The target is phenylacetate-coenzyme A ligase from a Candidatus Competibacteraceae bacterium.

Target sequence: MLIVRGVNVFPTQVEEQIMRIAQLSGIYQIHLSREGHMDNVEVHCELQPNVSGQLSASELQQLMKELQHHIKTNVGISTQVKVFESFALPRTLTGKSRRVFDERPKQT

Starting minibinder: SEKEEILKELERIYKKLEKAKNEYAVADVQYLLIQLLNVIEEVLEDKELSKKFRQKLIEAAKSFLETGSKEAYKEFIKELYEEVKKRQ

The predicted pose of the binder on its target:
Amino acid sequence: MLIVRGVNVFPTQVEEQIMRIAQLSGIYQIHLSREGHMDNVEVHCELQPNVSGQLSASELQQLMKELQHHIKTNVGISTQVKVFESFALPRTLTGKSRRVFDERPKQT
Amino acid sequence: SEKEEILKELERIYKKLEKAKNEYAVADVQYLLIQLLNVIEEVLEDKELSKKFRQKLIEAAKSFLETGSKEAYKEFIKELYEEVKKRQ
């Protein structure tokens, strides 16, 4: 469970929104950072191989906005979204990938 | 000019790629290249160039995942630089 701007967020809630978009492969990362007093959330996701390389600039932007909207509506947080071409995001030899990158300062 | 800005950005991204020490830093470089291809498509109004290089970017990403070598990304940037430089 992640706490973002006072909202409880489970990574699987973000995953569910990604999985609703047919053009996305389900490989993703959630990056958390803090600038001043504001939490920033950035979601990285990959295109499906059969779509990758075929989207225009405007289609990529539309996909980014669609995911942002789904996350805001269904999870309750504003995010930045980065859509990568296939094969861009790191994964282990077994195909597992680290999904949560929390770079916020430690809290006491 | 807008062309000169694109060429300067390619040079900056190349240096960032040279300094990239891990797979996460290389992924950051790919995202910057995607964003620059979007700019090229909109500024140069050349959808065929951007589409061609989106395919080449995927091949560079595949090569990096398979080999761990940044060379395919380096060659991608050099090739794109020359193609932009040739445009009017």
């Amino acid at each position: 469970m992640l706490i973002v701007r006072g909202v409880n967020v489970f990574p699987t809630q973000v995953e569910e929104q990604i999985m609703r978009i047919a053009q996305l492969s389900g490989i993703y990362q959630i990056h958390l950072s803090r600038e001043g007093h504001m939490d920033n959330v950035e979601v990285h996701c990959e295109l499906q191989p059969n779509v990758s390389g075929q989207l225009s600039a405007s289609e990529l932007q539309q996909l980014m906005k669609e995911l942002q909207h789904h996350i805001k509506t269904n999870v309750g947080i504003s995010t930045q979204v980065k859509v990568f071409e296939s094969f861009a995001l790191p994964r282990t030899l077994t195909g597992k990938s680290r999904r949560v990158f929390d770079e916020r300062p430690k809290q006491t | 000019s807008e062309k000169e800005e694109i060429l300067k950005e390619l040079e900056r991204i190349y240096k960032k790629l040279e300094k990239a020490k891990n797979e996460y830093a290389v992924a950051d470089v790919q995202y910057l290249l995607i964003q620059l291809l979007n700019v090229i498509e909109e500024v140069l109004e050349d959808k065929e160039l951007s589409k061609k290089f989106r395919q080449k970017l995927i091949e560079a990403a595949k090569s990096f995942l398979e080999t761990g070598s940044k060379e395919a990304y380096k060659e991608f940037i050099k090739e794109l630089y020359e193609e932009v430089k040739k445009r009017q």

All structures and binding outcomes here were predicted from models of the target and binder together, and none was measured.

## Round 1: L65E

The starting design was the first template, meaning the best design so far. Its L65, on helix 3, rested against target F87. L65E was predicted to weaken binding greatly. The glutamate formed a salt bridge with target R91 but lost the F87 contact, and an exposed ion pair was probably poor compensation for uncovering an aromatic ring.

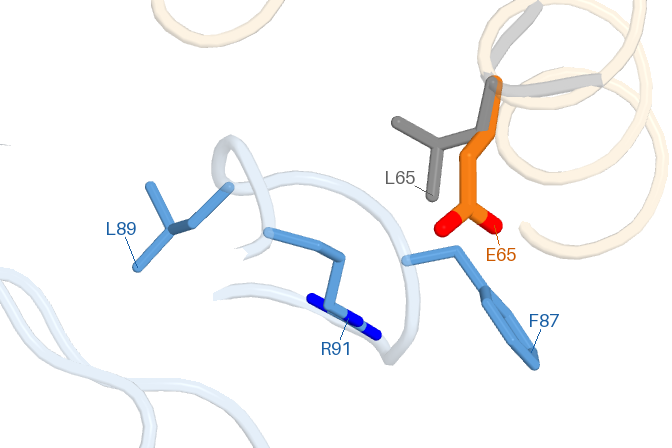
Binder mutation L65E near target F87, L89 and R91, with the old side chain gray, the new one orange and target residues blue. Here and below, any dashes link polar atoms that lie close in one sampled model; the description keeps to bonds found in a majority of the models.

## Round 2: Y31W

Binder Y31, on helix 2, lay against K82 and F84 of a target strand. With Y31W, predicted affinity held about level, and the template stayed. The larger ring kept both contacts and added target V83, suggesting that this site accommodated either aromatic.

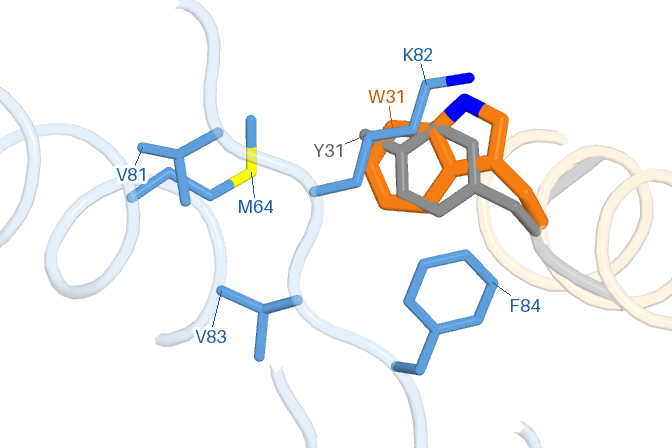
Y31W beside target M64, K82, V83 and F84.

## Round 3: E42P

Binder E42, on helix 2, touched target A57. E42P scored far below the template in predicted binding. Proline made no steady contact, and neighboring binder E41 lost its hold on target S56 and A57, including a hydrogen bond. Lacking a backbone NH, proline may have distorted the helix that positioned E41.

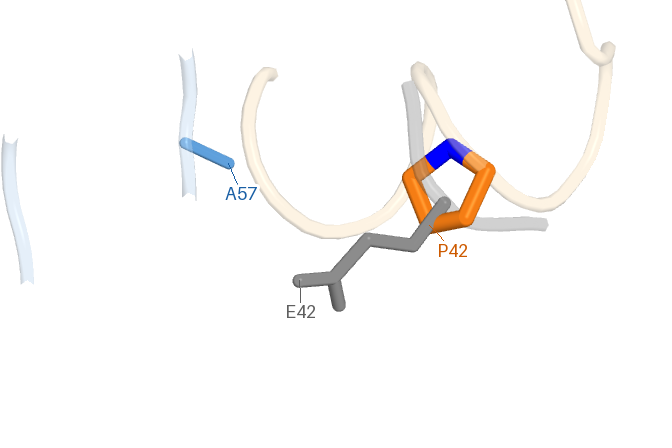
E42P near target A57.

## Round 4: N38V, K51R, K62R

In the binder, N38 met target A57, K51 grazed target G53, and K62 leaned on target F87. The triple mutant was a much poorer predicted binder. It could not be placed reliably on the target, so there were no contacts to show which mutation mattered.

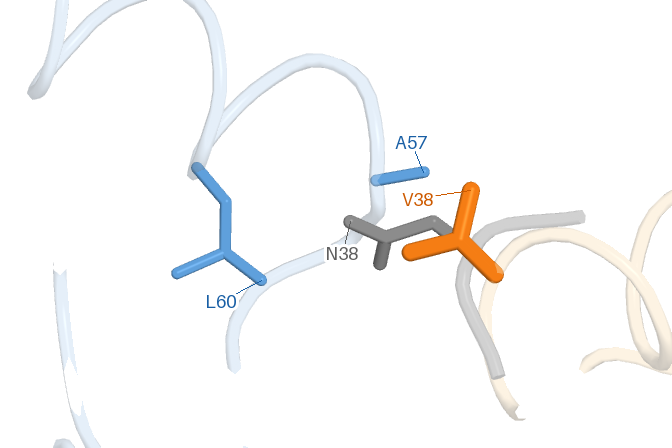
N38V near target A57 and L60.

## Round 5: I34T, N38T, S50M

Binder I34 sat against target F84 and E85, and N38 against target A57, while S50 had no steady partner. Predicted affinity fell sharply. Binder T38 still reached A57 and M50 stayed unengaged, but T34 lost F84 and only brushed E85. Binder E41 also lost its contacts. Two β-branched threonines may have unsettled helix 2 while offering less nonpolar surface, though their effects were not separated.

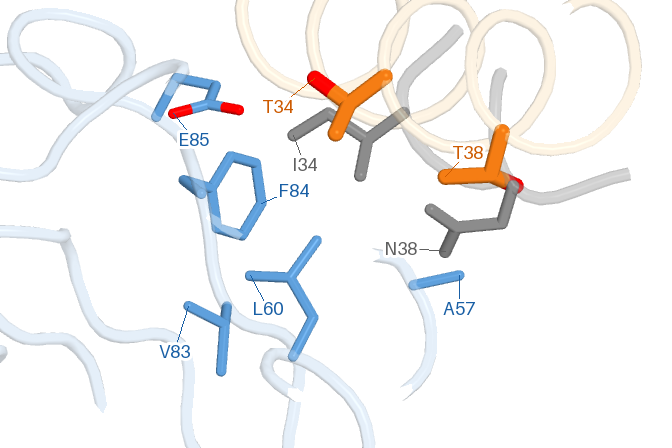
I34T and N38T facing target A57, L60, F84 and E85.

## Round 6: E23W, E41L, I58L

Binder E23 touched target P90, and I58 nestled among target S52, E85 and F87. Binder E41 contacted target S56 and A57, hydrogen-bonding to the A57 backbone. Together, the mutations were predicted to weaken binding severely, and no trustworthy complex emerged. Leucine's side chain could not have made the E41 hydrogen bond, which was one possible cause.

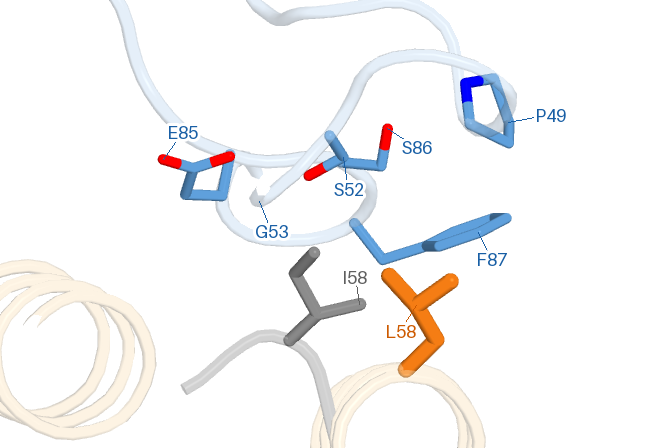
I58L among target S52, E85 and F87.

## Round 7: I34V, Q55E, I58Y

These mutations replaced binder I34 (against target F84 and E85), Q55 (hydrogen-bonded to the target G53 backbone) and I58 (against target S52, E85 and F87). The variant ranked far below the template in predicted affinity. Binder V34 only skimmed target L60 and E85, while E55 bonded to G53 through its own backbone. Binder Y58 traded E85 for target S86, and E41 and E42 lost their packing. The bulky tyrosine and smaller valine may have shifted how both helices sat.

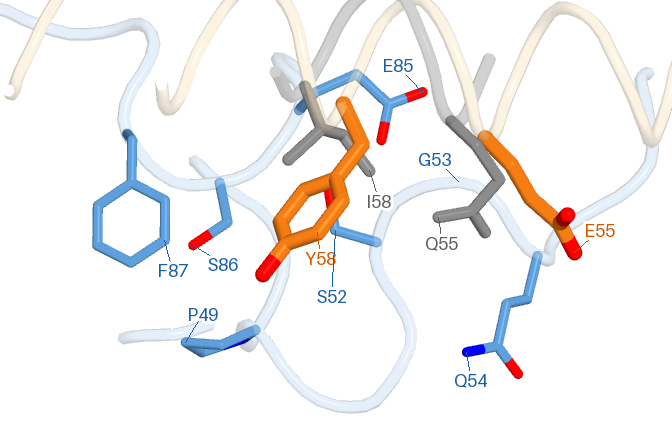
I58Y and Q55E near target S52, G53, S86 and F87.

## Round 8: Y31W, E48K, I58V

Binder Y31 lay on target K82 and F84, E48 had no steady contact, and I58 met target S52, E85 and F87. This combination was predicted to strengthen binding, and all three mutations entered the template.

Binder W31 again added target V83, K48 stayed unengaged, and V58 kept all three partners. Binder Q30 gained a hydrogen bond to the target E85 backbone, while Q55 lost its bond to G53. Since Y31W alone had been neutral, the gain probably involved a better fit of valine, the charge reversal at 48, or the mutations acting together.

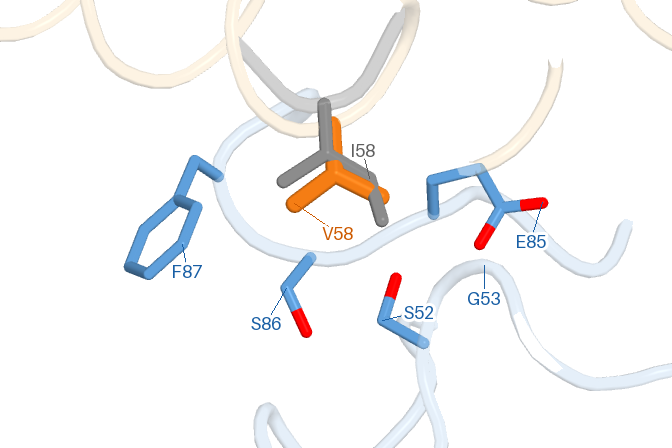
I58V against target S52, E85 and F87.

## Round 9: I34R

Binder I34 still rested on target F84 and E85. I34R was a poorer predicted binder. Arginine formed a salt bridge with E85, hydrogen-bonded to the target L55 backbone and touched target L60. However, it left F84, and binder Q30 and E41 lost their hydrogen bonds. Like threonine and valine before it, arginine failed to cover F84, suggesting that isoleucine's shape suited this spot.

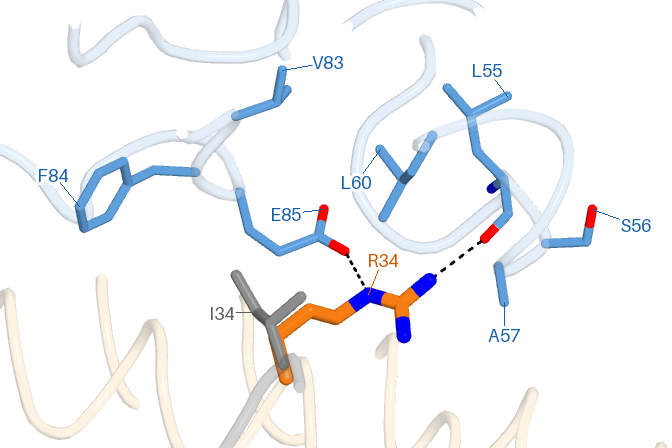
I34R near target L55, L60, F84 and E85.

## Round 10: E41D, K51Y, R54F

Binder E41 bonded to the target A57 backbone, and K51 grazed target G53 and Q54. Binder R54 lay on G53 and bonded to the target L55 backbone. Predicted affinity fell steeply, and the model found no dependable placement. Aspartate may have been too short and phenylalanine lacked side-chain donors, so both backbone bonds were at risk.

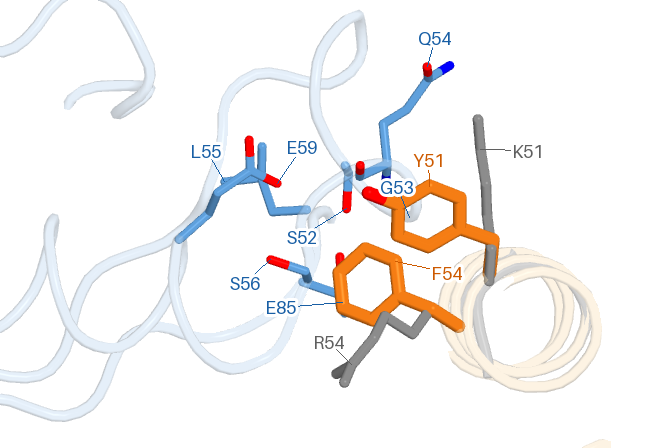
R54F and K51Y, overlaid on the template's pose, near target G53, Q54 and L55.

## Round 11: E41R

Here binder E41, which touched target S56 and bonded to A57, was mutated alone. E41R was predicted to weaken binding drastically. Arginine just brushed S56 and lost the bond, although binder R54 gained a salt bridge to target E85. Glutamate probably accepted a hydrogen bond from the A57 backbone NH near the start of a target helix, a job arginine's side chain could not do.

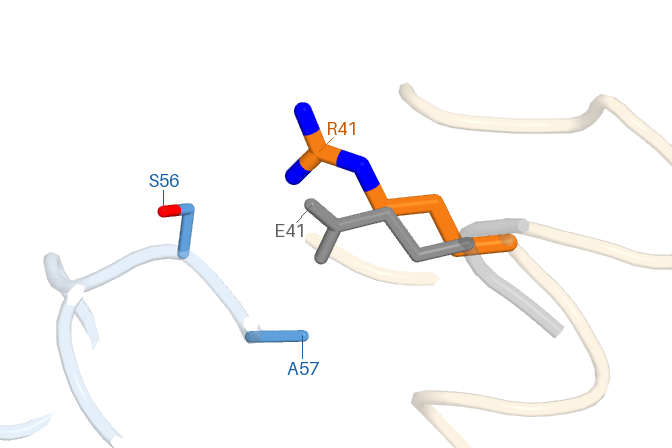
E41R beside target S56 and A57.

## Round 12: E23P, Q30A, L65E

Binder E23 contacted target P90, Q30 touched target A88 and bonded to the E85 backbone, and L65 now met both target F87 and R91. The result was a far poorer predicted binder, with no reliable docked structure. L65E had been costly alone and may have sufficed, leaving the other two mutations hard to judge.

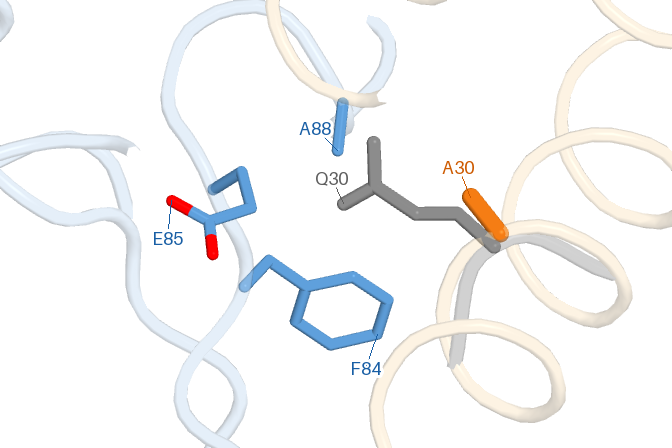
Q30A, overlaid on the template's pose, near target F84, E85 and A88.

## Round 13: K47E

Binder K47, on helix 3, had no steady contact with the target. With K47E, predicted affinity rose, and the variant became the template. The glutamate made only a glancing contact with target S56, too little to explain the gain. A more favorable local charge, perhaps beside binder K48 and K51, was one possibility.

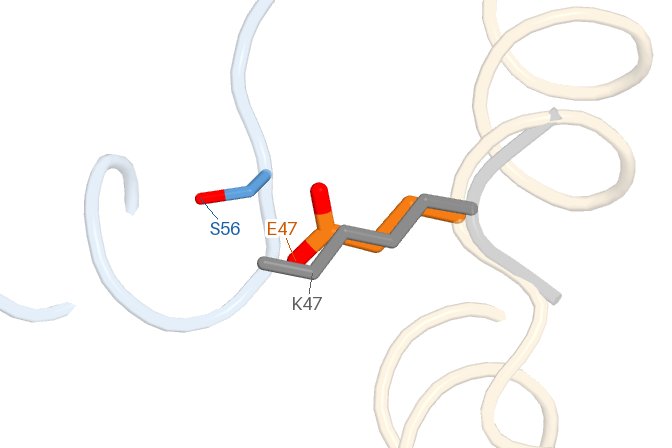
K47E near target S56.

## Round 14: E41Y, V58Q, L65E

Binder E41 held target S56 and A57, V58 met target S52, E85 and F87, and L65 covered target F87 and R91. This variant scored far below the template in predicted binding, and its position on the target was unresolved. Removing the E41 carboxylate and making two F87 partners polar probably undermined separate parts of the interface.

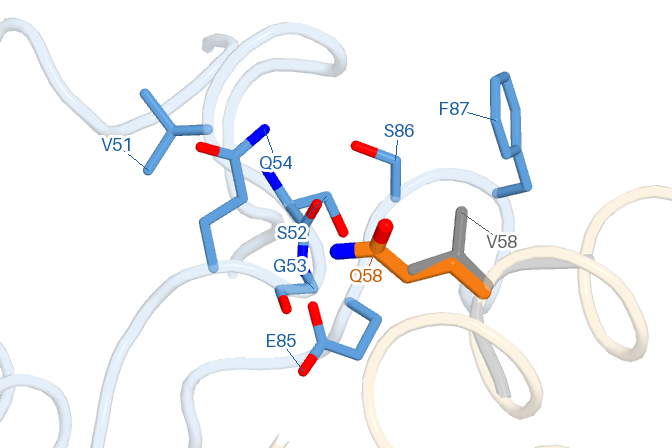
V58Q, overlaid on the template's pose, among target S52, E85 and F87.

## Round 15: E41T

Binder E41 still touched target S56 and bonded to the A57 backbone. E41T lowered predicted affinity markedly. Threonine made no steady contact, binder K51 came away from target Q54, and binder R54 lost its bond to target L55. The site seemed to need both glutamate's reach and its carboxylate, which no replacement had combined.

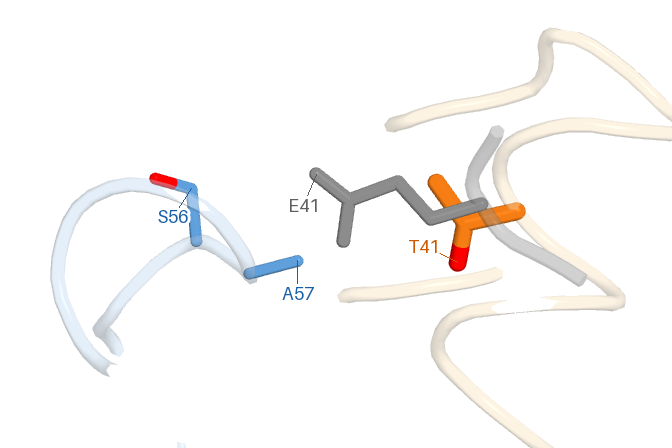
E41T near target S56 and A57.

## Round 16: K62E

Binder K62 leaned on target F87. K62E left predicted affinity essentially unchanged and was not kept. Glutamate touched F87 too, so the contact probably depended on the side chain's aliphatic stem more than its charge.

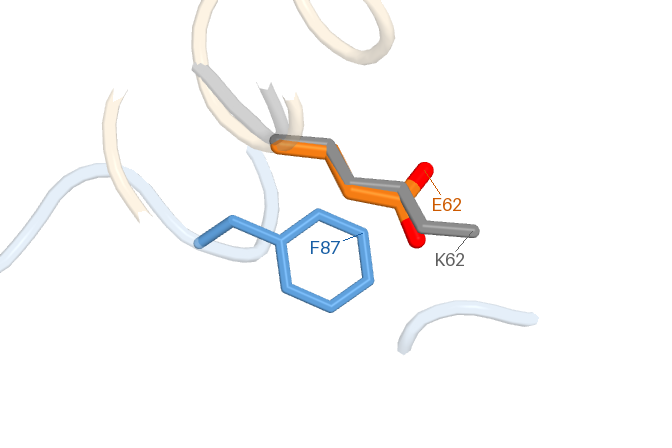
K62E against target F87.

## What the target wanted

The best design came from round 13. It carried Y31W, K47E, E48K and I58V, had a confidently modeled interface, and was a better predicted binder than the start.

Final sequence: SEKEEILKELERIYKKLEKAKNEYAVADVQWLLIQLLNVIEEVLEDEKLSKKFRQKLVEAAKSFLETGSKEAYKEFIKELYEEVKKRQ

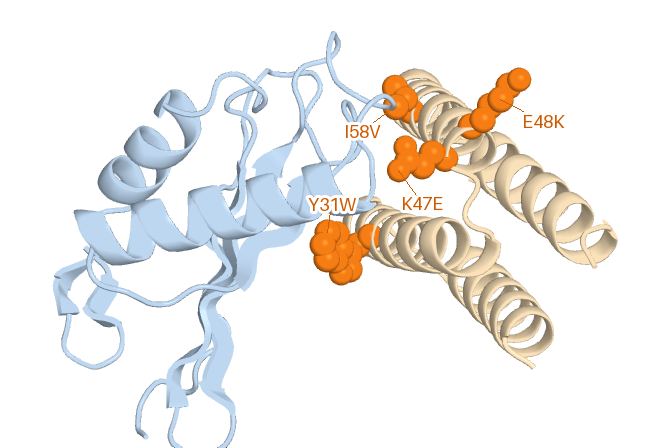
The final complex, with the target pale blue, the binder pale orange and side chains changed from the start as orange spheres.

On helix 2, the predictions favored glutamate at binder position 41 for the target A57 backbone, isoleucine at 34 over target F84, and tyrosine or tryptophan at 31 along the target strand. On helix 3, they favored nonpolar cover for target F87, with compact valine or isoleucine at 58 and leucine at 65, while 62 accepted either charge. Glutamate was preferred at 47, on the edge of the interface.

Binder Q30 and R54 supplied further hydrogen bonds to the target backbone, and E23 and Y24 rested on target P90, but none was mutated alone. The predictions disfavored replacing binder E41, putting proline next to it, and trading nonpolar packing at 34 or 65 for a salt bridge.